Designing a nanobody against a Woesebacteria hydrolase-like protein

The target is a KANL3/Tex30 alpha/beta hydrolase-like domain-containing protein from Candidatus Woesebacteria, possibly just one domain of it. The site spans helices and loops bearing both charged and hydrophobic side chains.

Target: MNLILLGGNGVDNKDWIEEIELILKPYFKSTQIQYYDHWKSGTELINLNKEVDKLIKNINLKAKYIIFAKSVGSLVATKAIFDEKILPIKCFFVGVPVHWAYKHNFDINKWFKNLKVPLTIIQHTNDPITSAKELKIFLKAEGVINYNLVEWPGNDHFYKELDRIKTFVINTAK

Starting nanobody: QVQLQESGGGLVQPGGSLRLSCAASGTGFRPNINGWYRQAPGKERELVASISWRGRPHYAESVEGRFTISRDNVKNTLYLQMNSLKPEDTAMYYCRDSLYDSWGQGTQVTVSS

Computed backbone of the complex, before any changes:
């Protein structure tokens, strides 16, 4: 099983996704991080269309793969699925950023609408971007039924529980 | 909910130094003021330096080796030490908290011979 890892918007999230890859690497056939273009160019905001196009060029679409995505990475994944350009076996999302997407005019409602790919989502109860309760309401409103929303205590968007995330992914990737 | 205030800008000759500060305040804010950006006239705002959750710095290629980002979590203050300043460093400098997507008002840095 191949693992595709998608980080959050800012380059300050690069360390986080690299640490996740490092601890998951022994449990997957291959692991691959997408390094966003704006991390190198220094512009402040992801170019979502460009990153979706880059994603499909850089993954083996003929193999079985899982997507692991932090925050904005979930927008890359769901848009790519919505555009019918990828079909992962399942997705793991950490900290889905509904209100951030609204603020930046990303059409997250459209991309999540009736999403059929199995989702596992880890969300802090009081994530300041989108609480677990707000996320549950969002998923219901968009008709997403094939999901497991795992609520962990917390009031941040950092998700520093790396070992807990590792154990959860390993146990549920099968 | 986070309010950011930059300071430390000014007029300086080429080769000079400045130290920028960004103070954060407000209800519910956290110690993750994570980056300095700059905007020169007629250009887009660009990343100058950021600091990761592990405290590792990242620098734009144009400033690496000359600038140093640091953070004081006790004071909730982000710093940018700017050495060996060049005319092309002239810009309005902003700090950012990416969690709340908040910007300060900016501080002008002018490097002029």
């Amino acid at each position: 099983m191949n693992l595709i890892l998608l980080g959050g918007n800012g380059v300050d999230n690069k360390d986080w996704i690299e640490e996740i890859e490092l601890i998951l690497k022994p449990y997957f056939k291959s692991t691959q991080i997408q390094y966003y273009d704006h991390w190198k160019s220094g512009t402040e905001l992801i170019n979502l269309n460009k990153e979706v196009d880059k994603l499909i060029k850089n993954i083996n679409l003929k193999a079985k793969y899982i997507i692991f995505a932090k925050s904005v990475g979930s927008l890359v994944a769901t848009k790519a699925i919505f555009d019918e350009k990828i079909l992962p076996i399942k997705c793991f999302f950490v900290g889905v950023p509904v209100h951030w997407a609204y603020k930046h005019n990303f059409d997250i409602n459209k991309w999540f609408k009736n999403l059929k790919v199995p989702l596992t989502i880890i969300q802090h109860t009081n994530d300041p971007i989108t609480s677990a309760k707000e996320l549950k309401i969002f998923l219901k409103a968009e008709g997403v039924i094939n999901y497991n929303l795992v609520e962990w205590p917390g009031n941040d968007h950092f998700y520093k529980e790396l070992d807990r995330i590792k154990t959860f992914v390993i146990n549920t990737a099968k | 909910q986070v309010q950011l205030q930059e300071s430390g800008g000014g007029l300086v000759q080429p080769g000079g130094s400045l130290r920028l500060s960004c103070a954060a305040s407000g209800t519910g804010f956290r110690p993750n003021i994570n980056g300095w950006y700059r905007q020169a006239p007629g250009k887009e705002r660009e990343l100058v330096a950021s600091i990761s959750w592990r405290g590792r710095p990242h620098y734009a290629e144009s400033v690496e080796g000359r600038f140093t980002i640091s953070r004081d979590n006790v004071k909730n203050t982000l710093y940018l030490q700017m050495n060996s300043l060049k005319p092309e460093d002239t810009a309005m400098y902003y700090c950012r908290d990416s969690l709340y997507d908040s910007w300060g008002q900016g501080t002008q840095v002018t490097v002029s011979s």

Every structure and outcome here is computed, with no affinity measurements behind it. Numbering runs sequentially along each chain, without an antibody scheme. Residues belong to the nanobody unless marked as the target's. Each trial alters the current lead, initially the starting nanobody.

1. Problem: Consider Asn34→Thr/His58→Arg/Asp101→Leu. Asn34 (CDR1) hydrogen-bonds to target Asp12, His58 (CDR2) rests against target Val11, and Asp101 (CDR3) bonds with target Lys103 and His104. Does this push affinity up or down? Solution: Far down, by prediction, with no reliable pose. Lost polar bonds may be responsible, but no single change can be blamed.

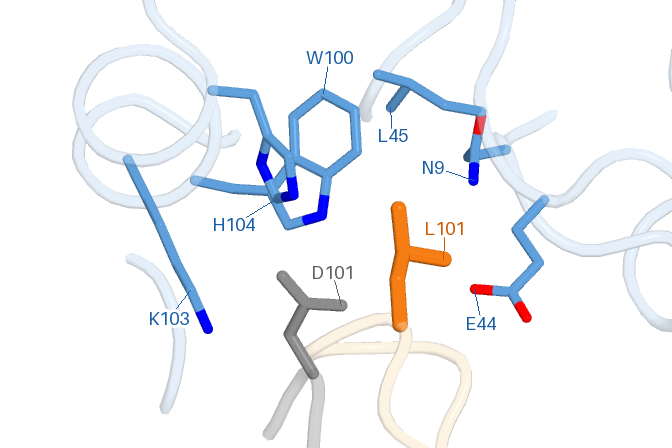
Asp101→Leu near target Trp100, Lys103 and His104, with the old side chain gray, the new one orange and target residues blue. Each close-up shows one of several predicted models, with close polar atoms joined by dashes; some don't hold up in repeat predictions, and the text doesn't count them.

2. Problem: Pro57 (CDR2) has no lasting target contact. In CDR3, Leu99 lies against target Pro128 and Ile129, while Tyr100 grazes target Lys103. What happens with Pro57→Ile/Leu99→Ala/Tyr100→Thr? Solution: Binding is predicted to improve, and this becomes the current lead. Ala99 makes a backbone-to-backbone hydrogen bond with target His157, Thr100 meets target Pro128, and Ile57 stays uninvolved. Smaller side chains may let CDR3 settle closer, though contacts also shift elsewhere.

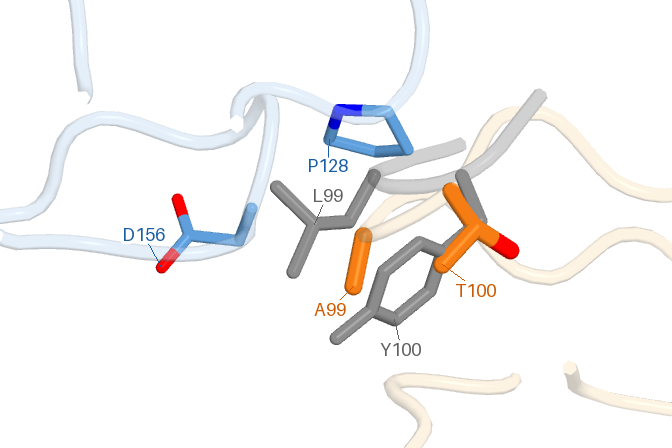
Leu99→Ala/Tyr100→Thr near target Pro128 and Asp156, with the old binder laid onto the new pose.

3. Problem: Ser52 (CDR2) hydrogen-bonds to target Asp15, while Ala99 and Thr100 hold target His157 and Pro128. Is Ser52→Tyr/Ala99→Leu/Thr100→Ile a stronger binder than the current lead, or a weaker one? Solution: A much weaker one, as modelled, without a dependable pose. All three changes add bulk, which may crowd the interface.

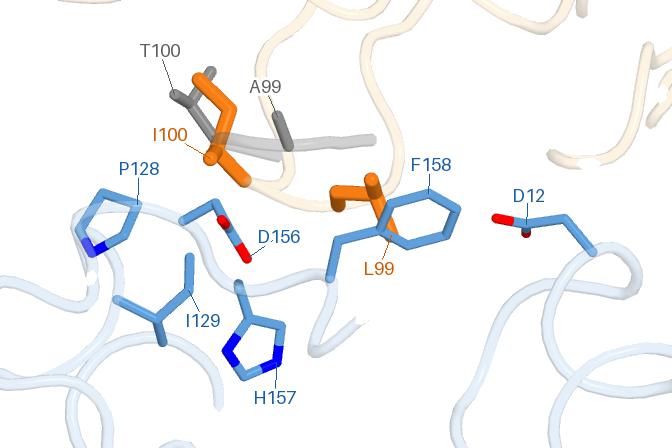
Ala99→Leu/Thr100→Ile laid onto the earlier pose, near target Pro128, Ile129 and His157.

4. Problem: Phe29 (CDR1) touches target Asn155, Ala99 bonds to target His157, and Asp101 now hydrogen-bonds to target Trp100 beside target Ile129. How does Phe29→Trp/Ala99→Leu/Asp101→Glu look for binding? Solution: Very poor; predicted binding falls sharply, and no convincing pose emerges. Leu99 recurs from the previous trial, making it a suspect, though it is not tested alone.

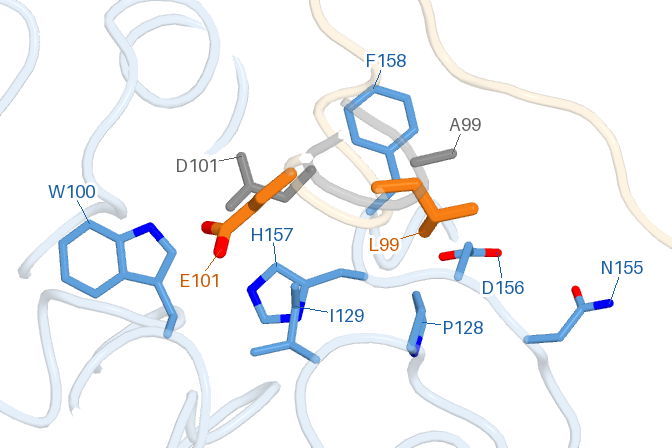
Asp101→Glu/Ala99→Leu laid onto the earlier pose, near target Trp100, Ile129 and His157.

5. Problem: Asn34 hydrogen-bonds to target Asp12. Would you expect Asn34→Tyr to move affinity up or down? Solution: Steeply down, in the prediction. Tyr34 finds no stable partner, neighbouring Ile33 meets target Asp12 and Phe158, and Phe29 leaves target Asn155. The large ring probably displaces CDR1.

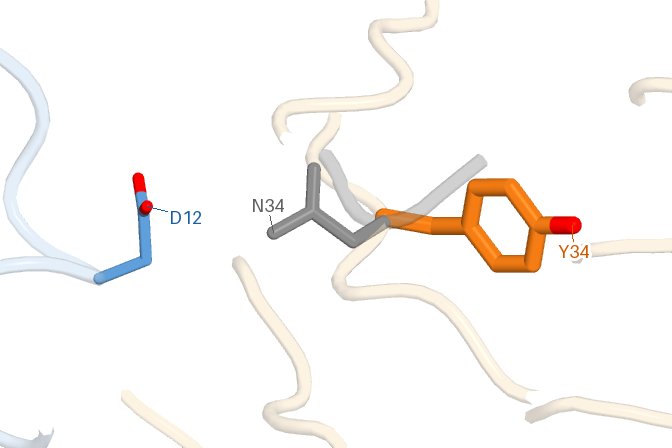
Asn34→Tyr beside target Asp12.

6. Problem: Phe29 leans on target Asn155, Arg56 (CDR2) brushes target Asp15, and Ser98 (CDR3) skims target Asp12 and Phe158. What happens with Phe29→Ser/Arg56→Lys/Ser98→Phe? Solution: Binding is expected to deteriorate. Yet Ser29 hydrogen-bonds to target Asn155's backbone, Lys56 forms a salt bridge with target Asp15, and Phe98 presses against target Asp12, Asn13 and Phe158. These gains do not explain the loss, though covering a carboxylate with a hydrophobic ring could be costly.

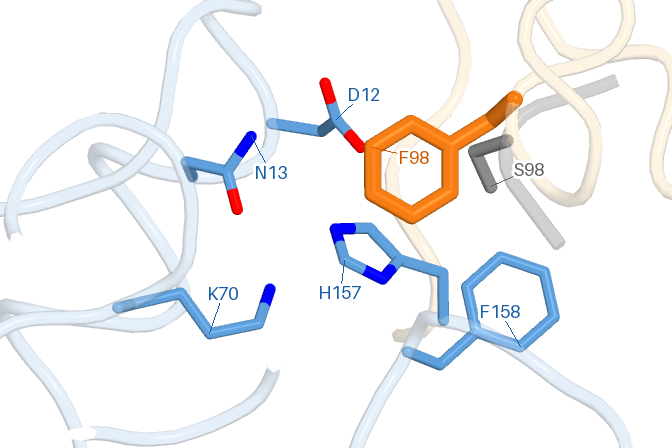
Ser98→Phe near target Asp12, Asn13 and Phe158.

7. Problem: His58 now only just reaches target Val11. Is the His58→Arg variant stronger or weaker? Solution: Stronger, by prediction, and it becomes the current lead. Arg58 lies along target Val11 and forms a salt bridge with target Asp15. This apparently outweighs its closeness to the positive target Lys14 and the loss of the Asn34 and Ser52 hydrogen bonds.

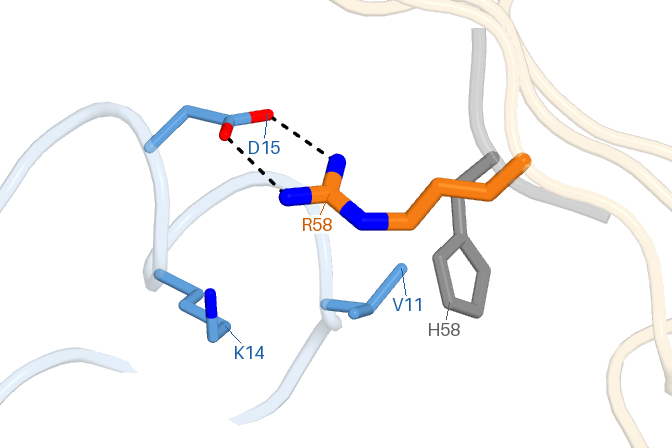
His58→Arg near target Val11, Lys14 and Asp15.

8. Problem: Phe29 sits against target Pro128 and Asn155. How does Phe29→Asp look? Solution: Unremarkable, with predicted binding about unchanged, so the current lead stays. Asp29 hydrogen-bonds to target Asn155, perhaps offsetting the lost packing and Gly28's lost backbone bond to that residue.

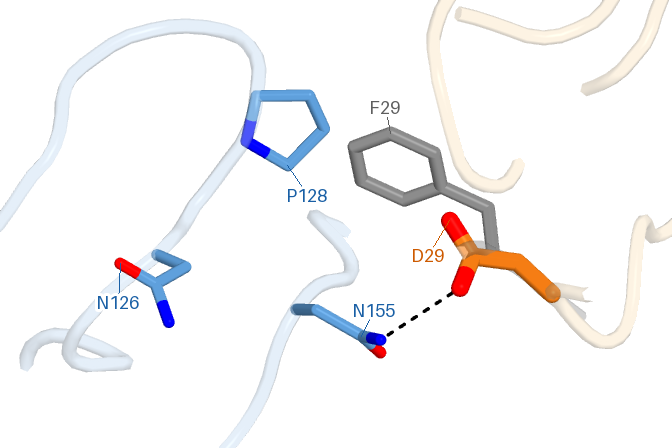
Phe29→Asp near target Pro128 and Asn155.

9. Problem: In CDR2, Trp53 hydrogen-bonds to target Glu19 and covers target Lys160 and Leu162, while Arg54 forms a salt bridge with target Glu19. Ser98 grazes target Asp12. Does Trp53→Lys/Arg54→Lys/Ser98→His send affinity up or down? Solution: Far down, as computed, leaving no trustworthy pose. Losing tryptophan's broad surface and placing a positive charge near target Lys160 is a plausible cause, but is not isolated.

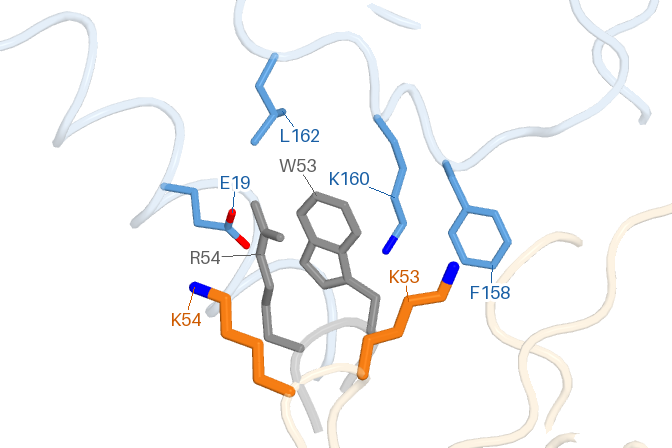
Trp53→Lys/Arg54→Lys near target Glu19, Lys160 and Leu162.

10. Problem: Arg58 contacts target Val11 and pairs with target Asp15. What happens to binding with Arg58→Lys? Solution: It is predicted to deteriorate greatly. Lys58 keeps the salt bridge and remains near target Lys14, but loses target Val11, which framework Leu47 now touches. Charge alone seems insufficient; arginine's reach and flat guanidinium group probably matter.

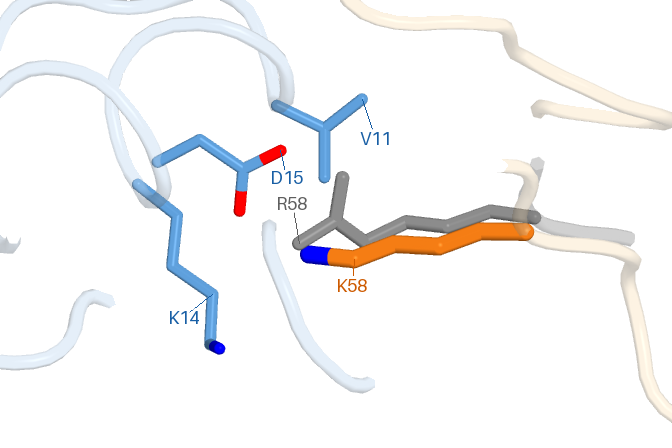
Arg58→Lys near target Val11, Lys14 and Asp15.

11. Problem: The backbones of Gly28 (CDR1) and Ala99 bond to target Asn155 and His157 respectively, and Arg96 (CDR3) forms a salt bridge with target Asp12. Is Gly28→Ser/Arg96→Lys/Ala99→Ile stronger or weaker? Solution: Much weaker in the model, with no credible pose. Branched isoleucine may hinder the backbone's approach, although either other change could be responsible.

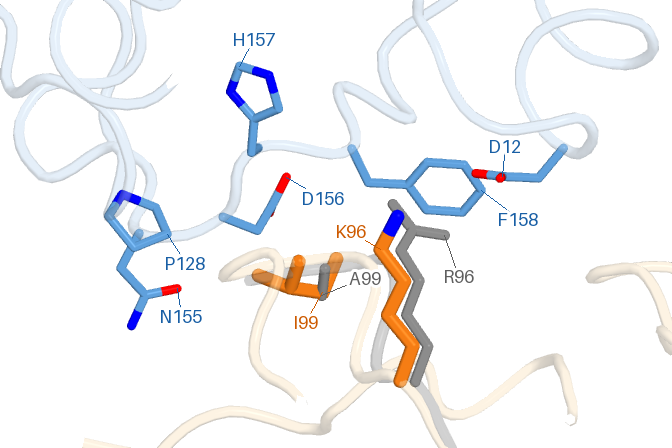
Ala99→Ile/Arg96→Lys laid onto the earlier pose, near target Asp12, His157 and Phe158.

12. Problem: Phe29 still rests on target Pro128 and Asn155. How does Phe29→Arg look? Solution: Neutral; expected binding stays about level, and the current lead remains. Arg29 keeps both contacts and hydrogen-bonds to target Asn155's backbone. Since either charge is tolerated, this position is probably fairly exposed.

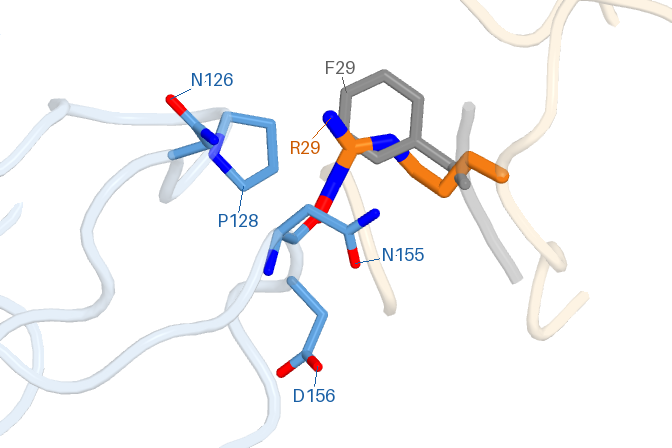
Phe29→Arg near target Pro128, Asn155 and Asp156.

13. Problem: Asn32 (CDR1) touches target Phe158, Arg56 sits near the like-charged target Lys14, and Asp101 hydrogen-bonds to target Trp100. Which way does Asn32→Glu/Arg56→Lys/Asp101→Leu move affinity? Solution: Up, by prediction, giving a new current lead. Glu32 forms a salt bridge with target Lys160, Leu101 nestles against target Trp100, Ile129 and His157, and Ser98 meets target Phe158. Lys56 remains near target Lys14. Charge pairing and hydrophobic burial may both contribute. Leu101 and Arg58 also appeared in trial 1, so the accompanying residues seem to matter.

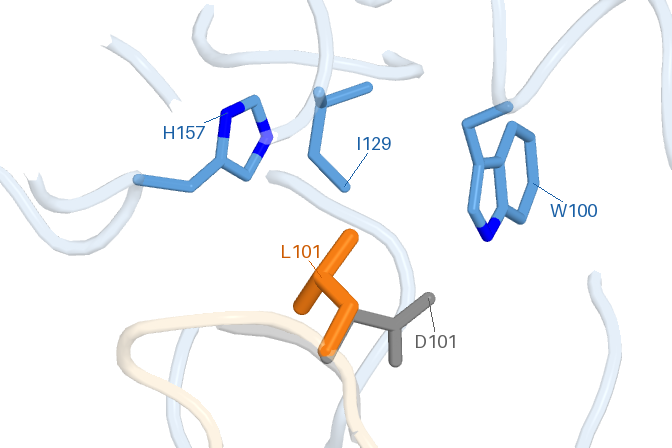
Asp101→Leu among target Trp100, Ile129 and His157.

14. Problem: Phe29 touches target Asn155, Arg58 engages target Val11 and Asp15, and Leu101 covers target Trp100, Ile129 and His157. What happens with Phe29→Asp/Arg58→Tyr/Leu101→Gly? Solution: Predicted binding drops heavily. Asp29 and Tyr58 hardly reach the target and Gly101 loses contact, although Ser52 regains target Asp15. Asp29 was tolerated alone earlier, which points toward the lost salt bridge and hydrophobic packing.

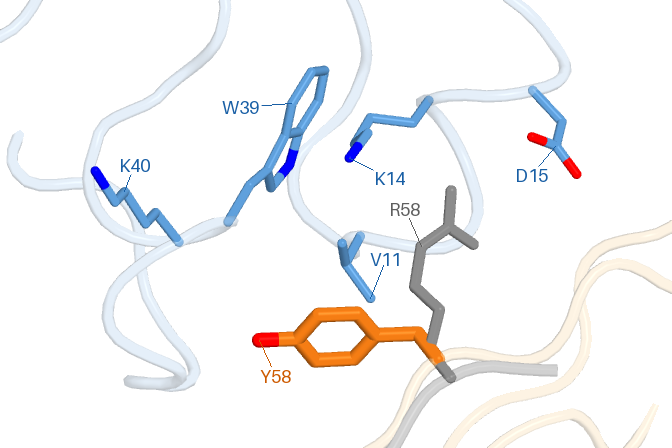
Arg58→Tyr near target Val11, Lys14 and Asp15.

15. Problem: Phe29 meets target Asn155, Arg54 pairs with target Glu19, and Ala99 bonds to target His157. Is Phe29→Leu/Arg54→Lys/Ala99→Tyr stronger or weaker? Solution: Weaker, as predicted. All three contacts survive, Leu29 adds target Asp156, and Tyr99 reaches target Asp156, Phe158 and Lys160, hydrogen-bonding to the last. However, Glu32's salt bridge disappears, as do the Gly28 and Ser98 contacts. Tyrosine may compete with Glu32 for target Lys160.

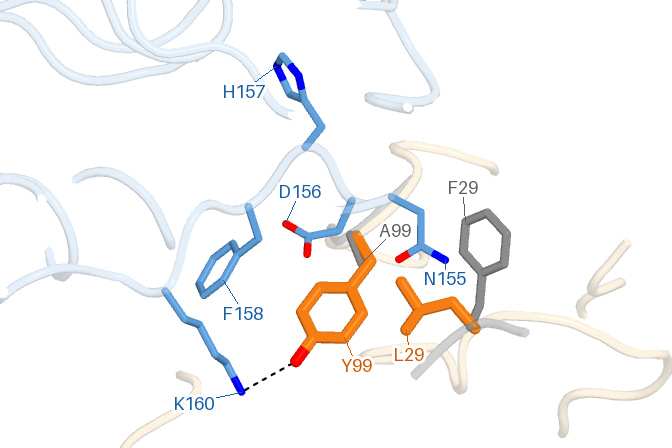
Ala99→Tyr/Phe29→Leu near target Asn155, His157, Phe158 and Lys160.

The best design comes from trial 13 and carries Asn32→Glu/Arg56→Lys/Pro57→Ile/His58→Arg/Leu99→Ala/Tyr100→Thr/Asp101→Leu. It is predicted to bind far better than the start, with a confidently modelled interface.

Final nanobody: QVQLQESGGGLVQPGGSLRLSCAASGTGFRPEINGWYRQAPGKERELVASISWRGKIRYAESVEGRFTISRDNVKNTLYLQMNSLKPEDTAMYYCRDSATLSWGQGTQVTVSS

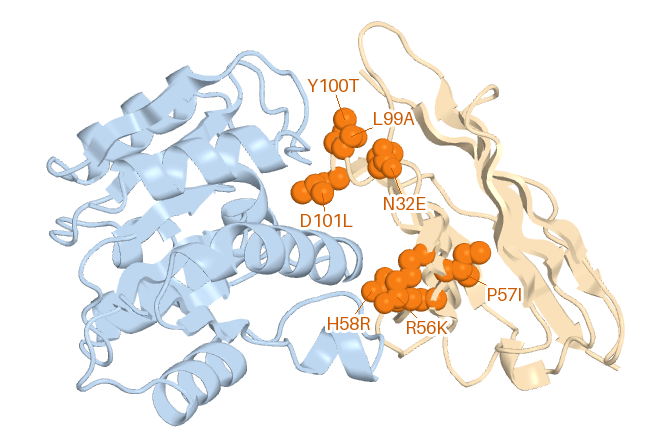
The final complex, with the target pale blue, the binder pale orange and side chains differing from the start as orange spheres.

The predictions favor positive side chains facing the target's acidic patch: Arg96 at Asp12, Arg54 at Glu19 and, best supported, Arg58 at Asp15 and Val11. They also favor Glu32 opposite target Lys160, broad Trp53 over target Phe158, Lys160 and Leu162, and hydrophobic Leu101 against target Trp100 and Ile129. Compact Ala99 and Thr100 suit target His157 and Pro128, though the evidence for all these positions except 58 comes from combined changes. Framework Arg45, Leu47 and Trp103 complete the interface around target Gly42 and Glu44, while position 29 tolerates either charge. The predictions argue against tyrosine at 34, lysine at 58 and, more tentatively, bulky residues at 98 and 99.